Reshaping an antibody against a bacterial helix-turn-helix regulator

We start with an antibody Fv set against a bacterial helix-turn-helix transcriptional regulator. Every structure and every judgment of binding here comes from computation, with nothing measured in an experiment.

The target: MVEKNPDLCDAFSPSELDFAAMRAKTAEVDGLAEVFKVLGDETRTKILYLLAHQPLCVCDLATILEMTLPAISHHLRLLKAMRLVKYVREGKMVYYSLDDDHIMNLIREAQEHLAEEA

The starting design: VH: QVQLQQSGPRLVRPSQTLSLTCAISGDSIKSSSVYWSWIRQSPSRGLEWLGRTFFNPKWFNDYAVSVKSRITVNPDTSRNQFTLQLNSVTPEDTALYYCARLSKLDEDSTIVFDYWGQGTLVTVSS VL: QSALTQPASVSGSPGQSITISCTGTSSDIGDYDIVSWYQQHPDKAPKVLLYEDSKRASGVSSRFSGSKSGNTASLTISGLQAEDQADYHCSSYLYPVGYVFGGGTKLTVL

Computed backbone of the complex, before any changes:
């Protein structure tokens, strides 16, 4: 007697879809999870959101987020290693900005989704 | 390969608006790591930075305090060019006007004025 | 009045070394810590010569060198040549004001 589980099929009976073609599609998202791992941090998400509005220096970010310069610099280094942010040096100032607008769009879509659940 | 080509009137009457255009070739005005500036030069004041426009991640402007109330720098993405408008000019605005790009010369360097237009001598007189 | 102060003129003979100074107007403000130098021949636009106090732009002769001590930057031209006769401008970014230029120095090669 097979125990029923309401979130599983009663029997293993796969369809006749082209599973080889579908399996090949999964390669299209190879490496994508690394981006989501970076976004899984409150501080890094806030940094990216602030930079989506304008370029900011490390001092600005530290002041806004009420963190130390070394702590902010650590996060910025991680974001830069993943090519999520870039910087421009101007005199003594280092201004950070988003590397491209794709990350801004991703944050916006997630933000809109979260608001729907509220 | 980046070239900046200036155009615009060379004589302007007092109280009118000085208007110059800088056409860009070899780069995009929306390039996010660069800034598009106007600088003028006169015997009495030397080189004087006036302001800039740039895109990162939207359009921004920065203007020198000395002209902030009278200046506008506008991008034109469709023509890959940017303009200077300086309102209410006086004879003290007579100068050689340059457009210039601010960009880094190597990966981690500060930005500098690396490409300049040919210059436009604008005379403000009655 | 914020300015970078340069001597109005300097001269030297071929083969000599000359130094052009660029001094900030306040020693209490470190905003002049990073200086760029531009060379301008008559009737030409300036072109970048040095950046970050001492780095040479691409194609600039090693005869051009830069240094900074305190609130004064220096451009040194060794082995002076006739084509070095030009105007020389220092520049720095002064947060939050913007870019400032020195008054310029006319170099005459005798």
């Amino acid at each position: 007697m097979v125990e029923k589980n309401p979130d599983l099929c009663d029997a293993f009976s796969p369809s006749e879809l082209d599973f080889a073609a579908m399996r090949a599609k999964t390669a299209e998202v190879d490496g994508l999870a690394e981006v989501f791992k970076v976004l899984g941090d409150e501080t890094r998400t806030k940094i990216l959101y602030l930079l989506a509005h304008q370029p900011l220096c490390v001092c600005d970010l530290a002041t806004i987020l009420e963190m130390t310069l070394p702590a902010i610099s650590h996060h910025l280094r991680l974001l830069k290693a993943m090519r999520l942010v870039k910087y421009v040096r101007e005199g003594k100032m280092v201004y950070y900005s988003l590397d491209d607008d794709h990350i801004m769009n991703l944050i916006r879509e997630a933000q809109e989704h979260l608001a729907e659940e509220a | 390969q980046v070239q900046l080509q200036q155009s615009g009137p060379r004589l302007v009457r007092p109280s009118q608006t000085l208007s110059l255009t800088c056409a860009i070739s070899g780069d995009s005005i929306k390039s996010s790591s660069v800034y598009w500036s106007w600088i003028r030069q006169s015997p009495s004041r030397g080189l004087e930075w006036l302001g800039r426009t740039f895109f990162n991640p939207k359009w921004f402007n920065d203007y020198a305090v000395s002209v902030k109330s009278r200046i506008t720098v506008n991008p034109d993405t469709s023509r890959n060019q940017f303009t200077l408008q300086l309102n209410s000019v006086t004879p003290e605005d007579t100068a050689l006007y340059y457009c210039a790009r601010l960009s880094k010369l190597d990966e981690d360097s500060t930005i500098v004025f690396d490409y300049w237009g040919q210059g436009t001598l604008v005379t403000v007189s009655s | 009045q914020s300015a970078l102060t340069q001597p109005a003129s300097v001269s030297g003979s071929p083969g000599q070394s000359i130094t052009i100074s660029c001094t900030g107007t306040s020693s209490d403000i470190g905003d002049y810590d990073i200086v760029s130098w531009y060379q301008q021949h008559p009737d030409k636009a300036p072109k970048v010569l040095l950046y970050e106090d001492s780095k040479r732009a691409s194609g600039v002769s090693s005869r051009f060198s830069g240094s900074k001590s305190g609130n004064t930057a220096s451009l040194t031209i060794s082995g002076l040549q006739a084509e070095d006769q030009a105007d020389y401008h220092c520049s720095s970014y002064l947060y939050p004001v913007g870019y400032v230029f020195g008054g310029g120095t006319k170099l005459t090669v005798l």

Numbering runs sequentially along each chain, and antibody residues are marked heavy or light. The heavy CDR3 lies along a target strand, bonding backbone to backbone with its Arg89, while heavy Arg52 and light Tyr99 hold target Glu90. The heavy CDR2 covers target Ala52 to Pro55, and the light chain meets target Gly91 to Met93. This design is our first running best.

We begin with heavy F60N, replacing a phenylalanine that rests on target Gln54 and Pro55. The model says this weakens the interface. No reliable pose emerges, but a small amide probably cannot cover that loop as a ring does.

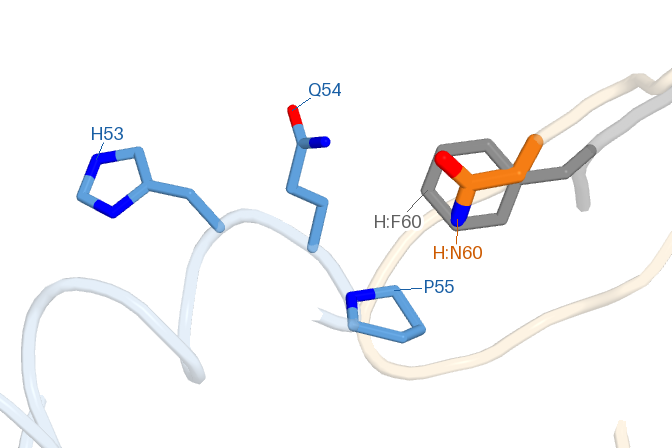
Heavy F60N, with the old side chain gray, the new one orange, and target His53, Gln54 and Pro55 blue. Only one of the repeated predictions is pictured each time, with dashes for its possible hydrogen bonds; the text goes by what most predictions agree on, which may be fewer bonds.

Heavy N56W replaces an asparagine hydrogen-bonded to target Ser97. The model expects binding to hold, and the running best stays. Tryptophan lies against target Pro55, Val88 and Ser97, and heavy Pro57 gains contacts, but heavy Ser32 loses its bond to target Lys86. Gains and losses may cancel.

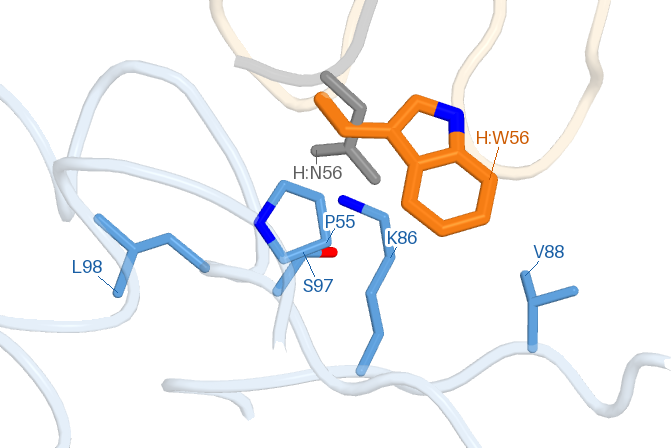
Heavy N56W among target Pro55, Lys86, Val88 and Ser97.

Next is heavy P57F + K104R. The proline touches target Ala52 and His53, while the lysine has no steady partner. The predicted outcome is an improvement, and both replacements carry forward. Phenylalanine spreads along target Leu98 to Asp101, and arginine bonds to the backbone of target Tyr87. Heavy Asn56 switches to the backbone of target Leu98, and heavy Lys58 bonds to that of target His53. Either replacement could be responsible.

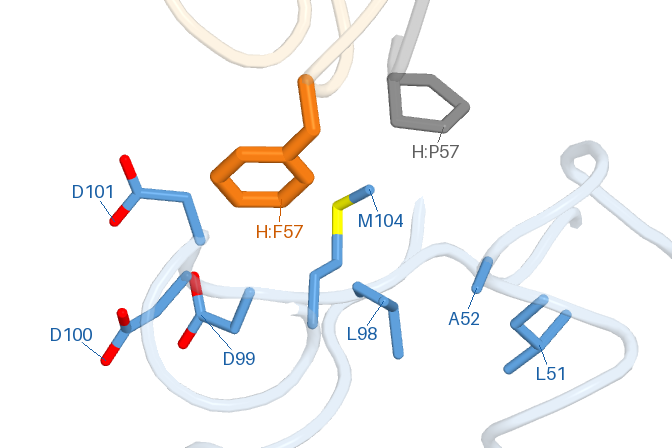
Heavy P57F beside target Ala52 and Leu98 to Asp101.

Heavy N56Q lengthens the residue now bonded to target Leu98. Carrying it, the antibody is predicted to bind worse than the running best. Glutamine bonds to target Ser97 instead, and heavy Phe57 leaves target Asp99 and Asp100, suggesting that the loop sits less well.

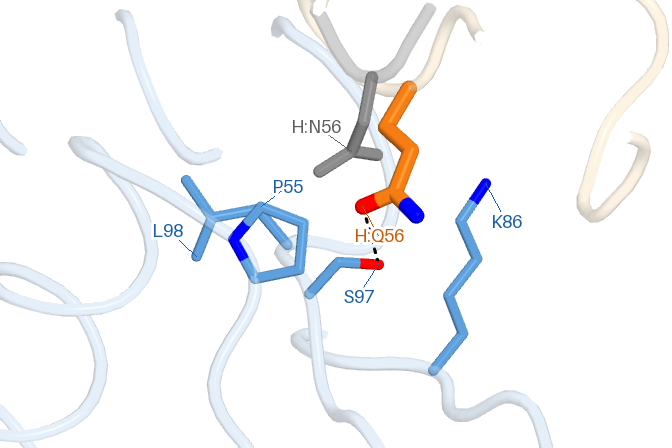
Heavy N56Q near target Ser97 and Leu98.

Heavy N56S + light D33N changes that same asparagine and an aspartate salt-bridged to target Lys92. The model says the pair weakens the interface. Serine keeps the backbone bond, but the salt bridge disappears and heavy Lys58 releases target Hisamide-free contact at His53. Both losses may matter.

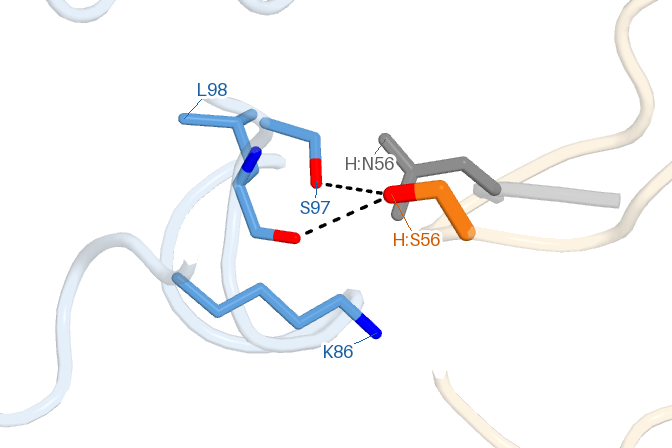
Heavy N56S with target Lys86, Ser97 and Leu98.

Now take heavy N56S alone, again replacing the partner of target Leu98. The model expects binding to fall. Serine bonds to both target Ser97 and Leu98, yet, as with glutamine, heavy Phe57 loses target Asp99 and heavy Lys58 loses target His53. With the phenylalanine in place, asparagine seems to position its neighbours better.

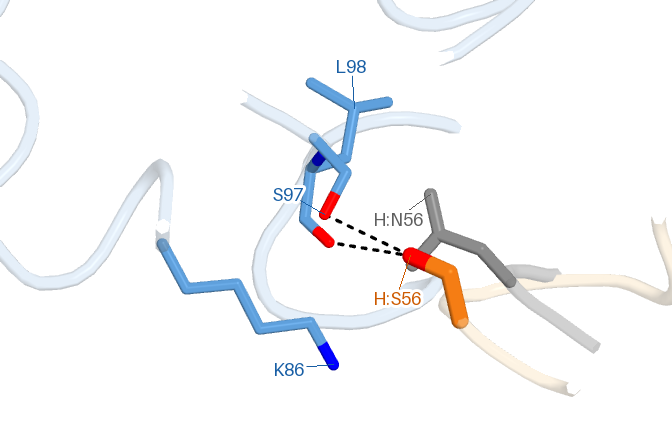
Heavy N56S facing target Ser97 and Leu98.

In heavy F54N + light Y93R, the phenylalanine touches target Pro55, and the tyrosine contacts target Glu90 and Met93 while bonding to target Tyr95. The predicted outcome is a loss. Arginine forms a salt bridge with target Glu90, but asparagine finds no lasting partner. The new charge pair apparently cannot make up for the missing rings.

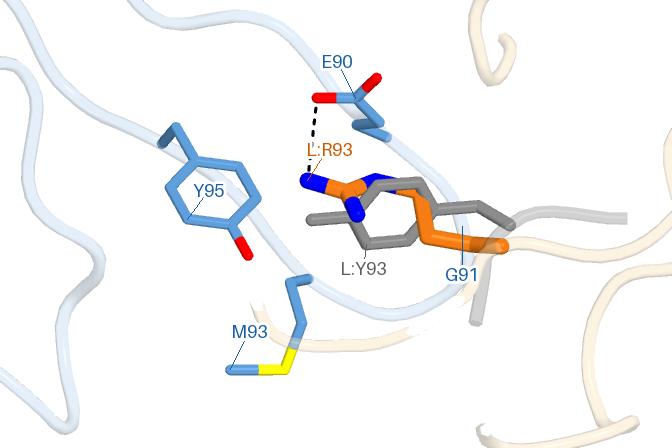
Light Y93R among target Glu90, Gly91, Met93 and Tyr95.

Heavy D108Y + light Y95I replaces an aspartate bonded to target Tyr87 and Arg89, and a tyrosine lying against target Met93 and Tyr95. This variant is predicted to bind far worse than the running best. Its pose is too uncertain for contacts to explain why.

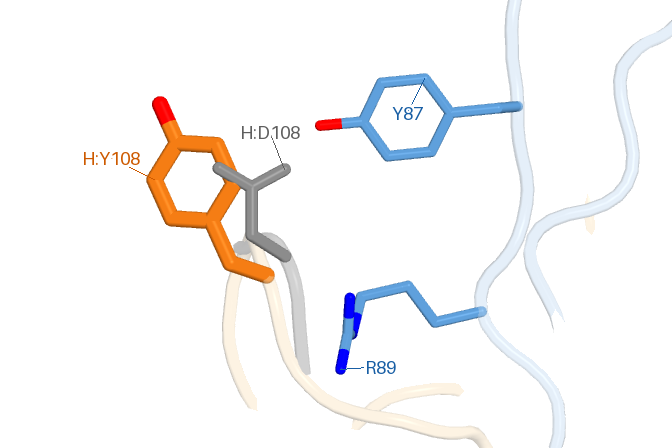
Heavy D108Y beside target Tyr87 and Arg89.

Consider heavy S33Y + F60N. The serine grazes target Lys86 and Val88, and the phenylalanine covers target His53 to Pro55. The model says the pair greatly weakens the interface. Tyrosine settles onto the serine's neighbours, but asparagine only skims its patch. Since heavy F60N also hurt alone, losing that ring probably contributes.

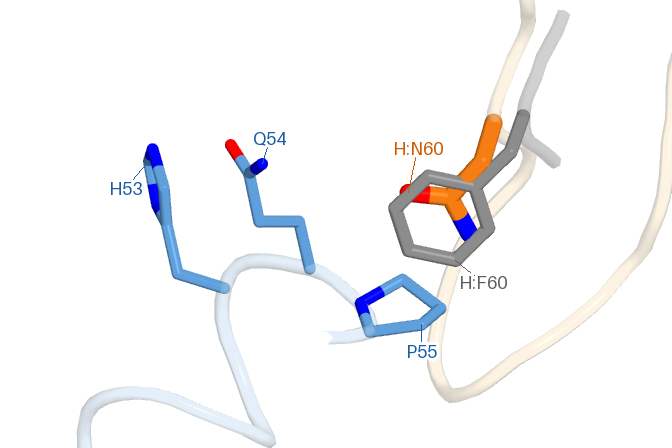
Heavy F60N opposite target His53, Gln54 and Pro55.

Heavy I111V trims an isoleucine that touches target Val88 and Glu90 and shares a backbone bond with target Arg89. The model expects binding to rise, making this the running best. Valine keeps the bond and the contact with target Glu90. No new contact explains the gain; perhaps the smaller branched side chain fits more easily.

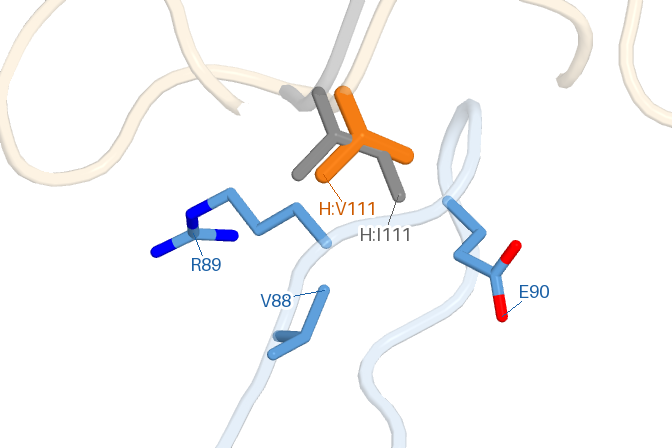
Heavy I111V along target Val88, Arg89 and Glu90.

Light Y93G + Y95G replaces tyrosines that both touch target Met93, the first also bonding to target Tyr95 and the second to target Asp60. The predicted outcome is a large loss. There is no dependable pose, but glycines remove aromatic surface and hydroxyl groups, and may also loosen the loop.

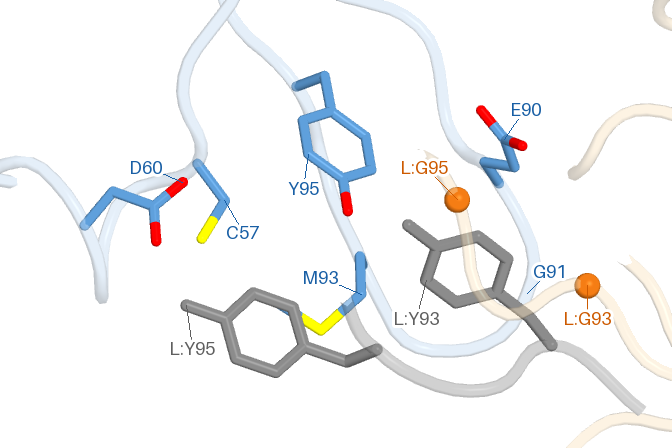
Light Y93G + Y95G near target Asp60, Glu90, Met93 and Tyr95.

In heavy L102R + D108L, the leucine brushes target Glu90 and the aspartate bonds to target Tyr87 and Arg89. Carrying both replacements, the antibody is predicted to bind far worse. Arginine pairs with target Glu90, while the new leucine keeps only the backbone bond to target Arg89. Losing the aspartate may be costly, as may adding positive charge where heavy Arg52 already serves.

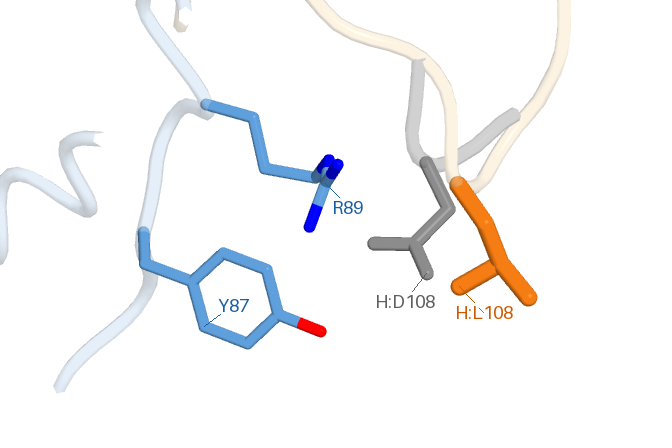
Heavy D108L with target Tyr87 and Arg89.

Heavy S32Q changes a serine hydrogen-bonded to target Lys86. The model says the interface stays about as strong, so we keep the running best. Glutamine bonds to the same lysine, suggesting room for polar side chains of different lengths.

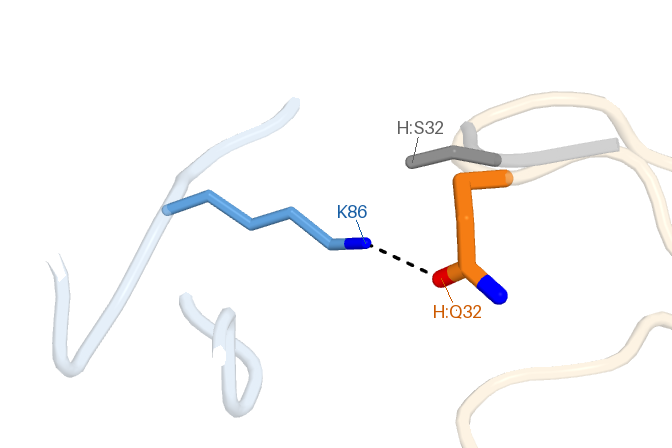
Heavy S32Q beside target Lys86.

Heavy K58N + light G30Y replaces a lysine now bonded to the backbone of target Ala52, and a glycine at the fringe of target Lys92. The model expects binding to fall. Asparagine hardly reaches the alanine, and tyrosine makes no stable contact. The lysine's length may be what is missed, though the replacements are not separated.

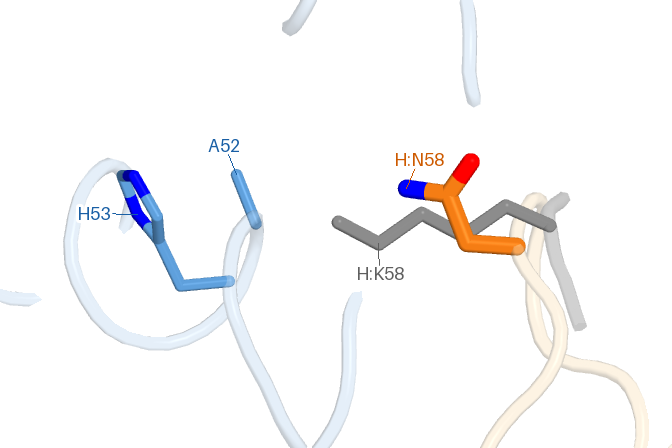
Heavy K58N near target Ala52 and His53.

Heavy F57M swaps the ring lying along target Leu98 to Asp101. The predicted outcome is a loss. Methionine reaches target Met104 but gives up target Asp99, and heavy Asn56 and Lys58 lose their bonds to the target backbone. The rigid ring plausibly steadies this whole stretch.

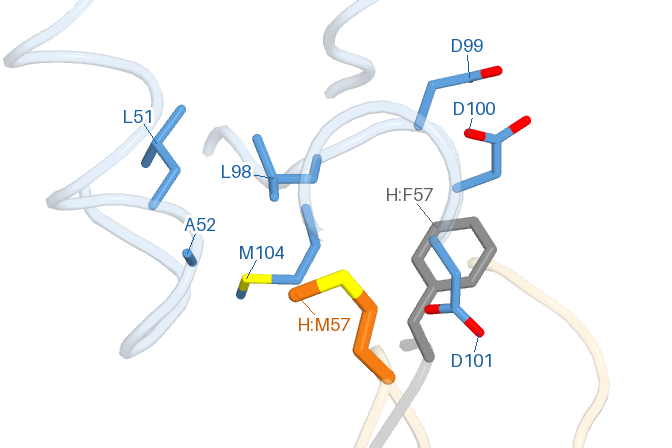
Heavy F57M among target Leu98 to Asp101 and Met104.

Now heavy T110V + light Y32D. The threonine bonds to the backbone of target Arg89 and Gly91, and the tyrosine leans on target Lys92. This variant is predicted to bind better, and becomes the running best. Valine fits against target Arg89 to Gly91, and aspartate forms a salt bridge with target Lys92. Heavy Arg104 regains its bond to target Tyr87, and light Glu52 its salt bridge with target Arg89. Closer packing, charge pairing or both could be at work.

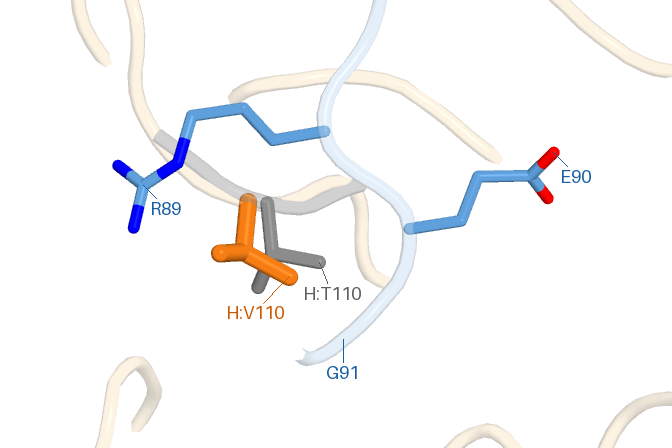
Heavy T110V along target Arg89, Glu90 and Gly91.

Heavy R104L replaces the arginine bonded to the backbone of target Tyr87. The model says this weakens the interface. Leucine makes no consistent contact, and heavy Val111 loses its backbone bond to target Arg89 while heavy Ser109 gains one. Arginine may help keep the loop aligned with the strand.

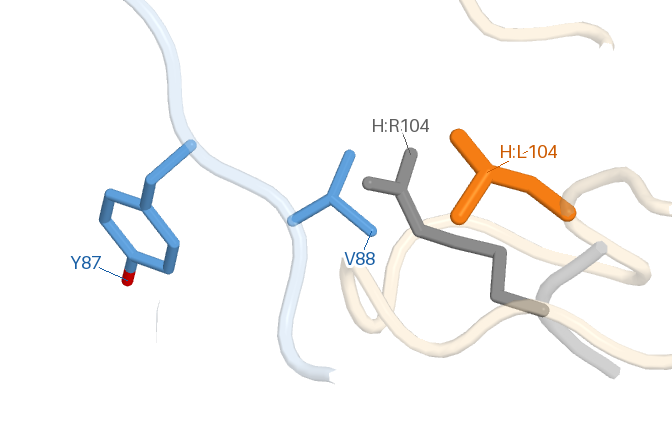
Heavy R104L beside target Tyr87 and Val88.

The overall best therefore carries heavy P57F + K104R + T110V + I111V and light Y32D. It is predicted to bind far better than the start, with moderate confidence in the modelled interface.

The final design: VH: QVQLQQSGPRLVRPSQTLSLTCAISGDSIKSSSVYWSWIRQSPSRGLEWLGRTFFNFKWFNDYAVSVKSRITVNPDTSRNQFTLQLNSVTPEDTALYYCARLSRLDEDSVVVFDYWGQGTLVTVSS VL: QSALTQPASVSGSPGQSITISCTGTSSDIGDDDIVSWYQQHPDKAPKVLLYEDSKRASGVSSRFSGSKSGNTASLTISGLQAEDQADYHCSSYLYPVGYVFGGGTKLTVL

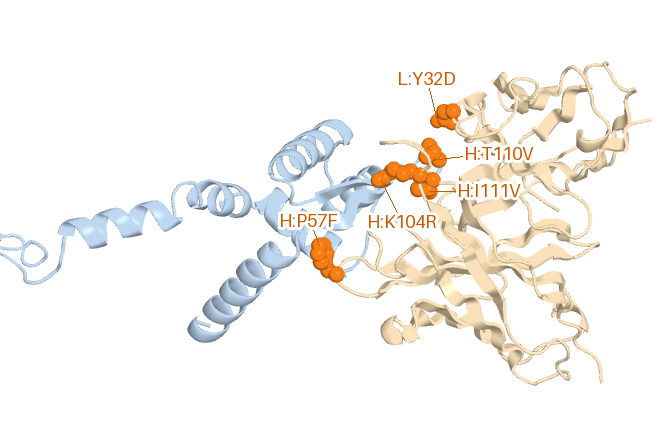
The final complex, with the target pale blue, the antibody pale orange, and side chains that differ from the start as orange spheres.

So what does this target want? Along its strand from Tyr87 to Glu90, the predictions favor backbone pairing, with compact valines at heavy 110 and 111, a long hydrogen-bond donor at heavy 104 and probably aspartate at heavy 108. They favor opposite charges too: heavy Arg52 for target Glu90, light Glu52 for target Arg89, and light Asp32 and Asp33 for target Lys92. On the flanks they favor rings: heavy Phe54 and Phe60 around target Pro55, heavy Phe57 along target Leu98 to Asp101, and light Tyr93 and Tyr95 around target Met93. Heavy Asn56 and Lys58 add bonds to the target backbone, while heavy 32 accepts serine or glutamine.

Several of these preferences rest only on paired replacements or modelled contacts. With that caution, the predictions argue against removing those rings, putting leucine in place of the polar anchors of the heavy CDR3, or gaining a new bond at the price of its neighbours' contacts.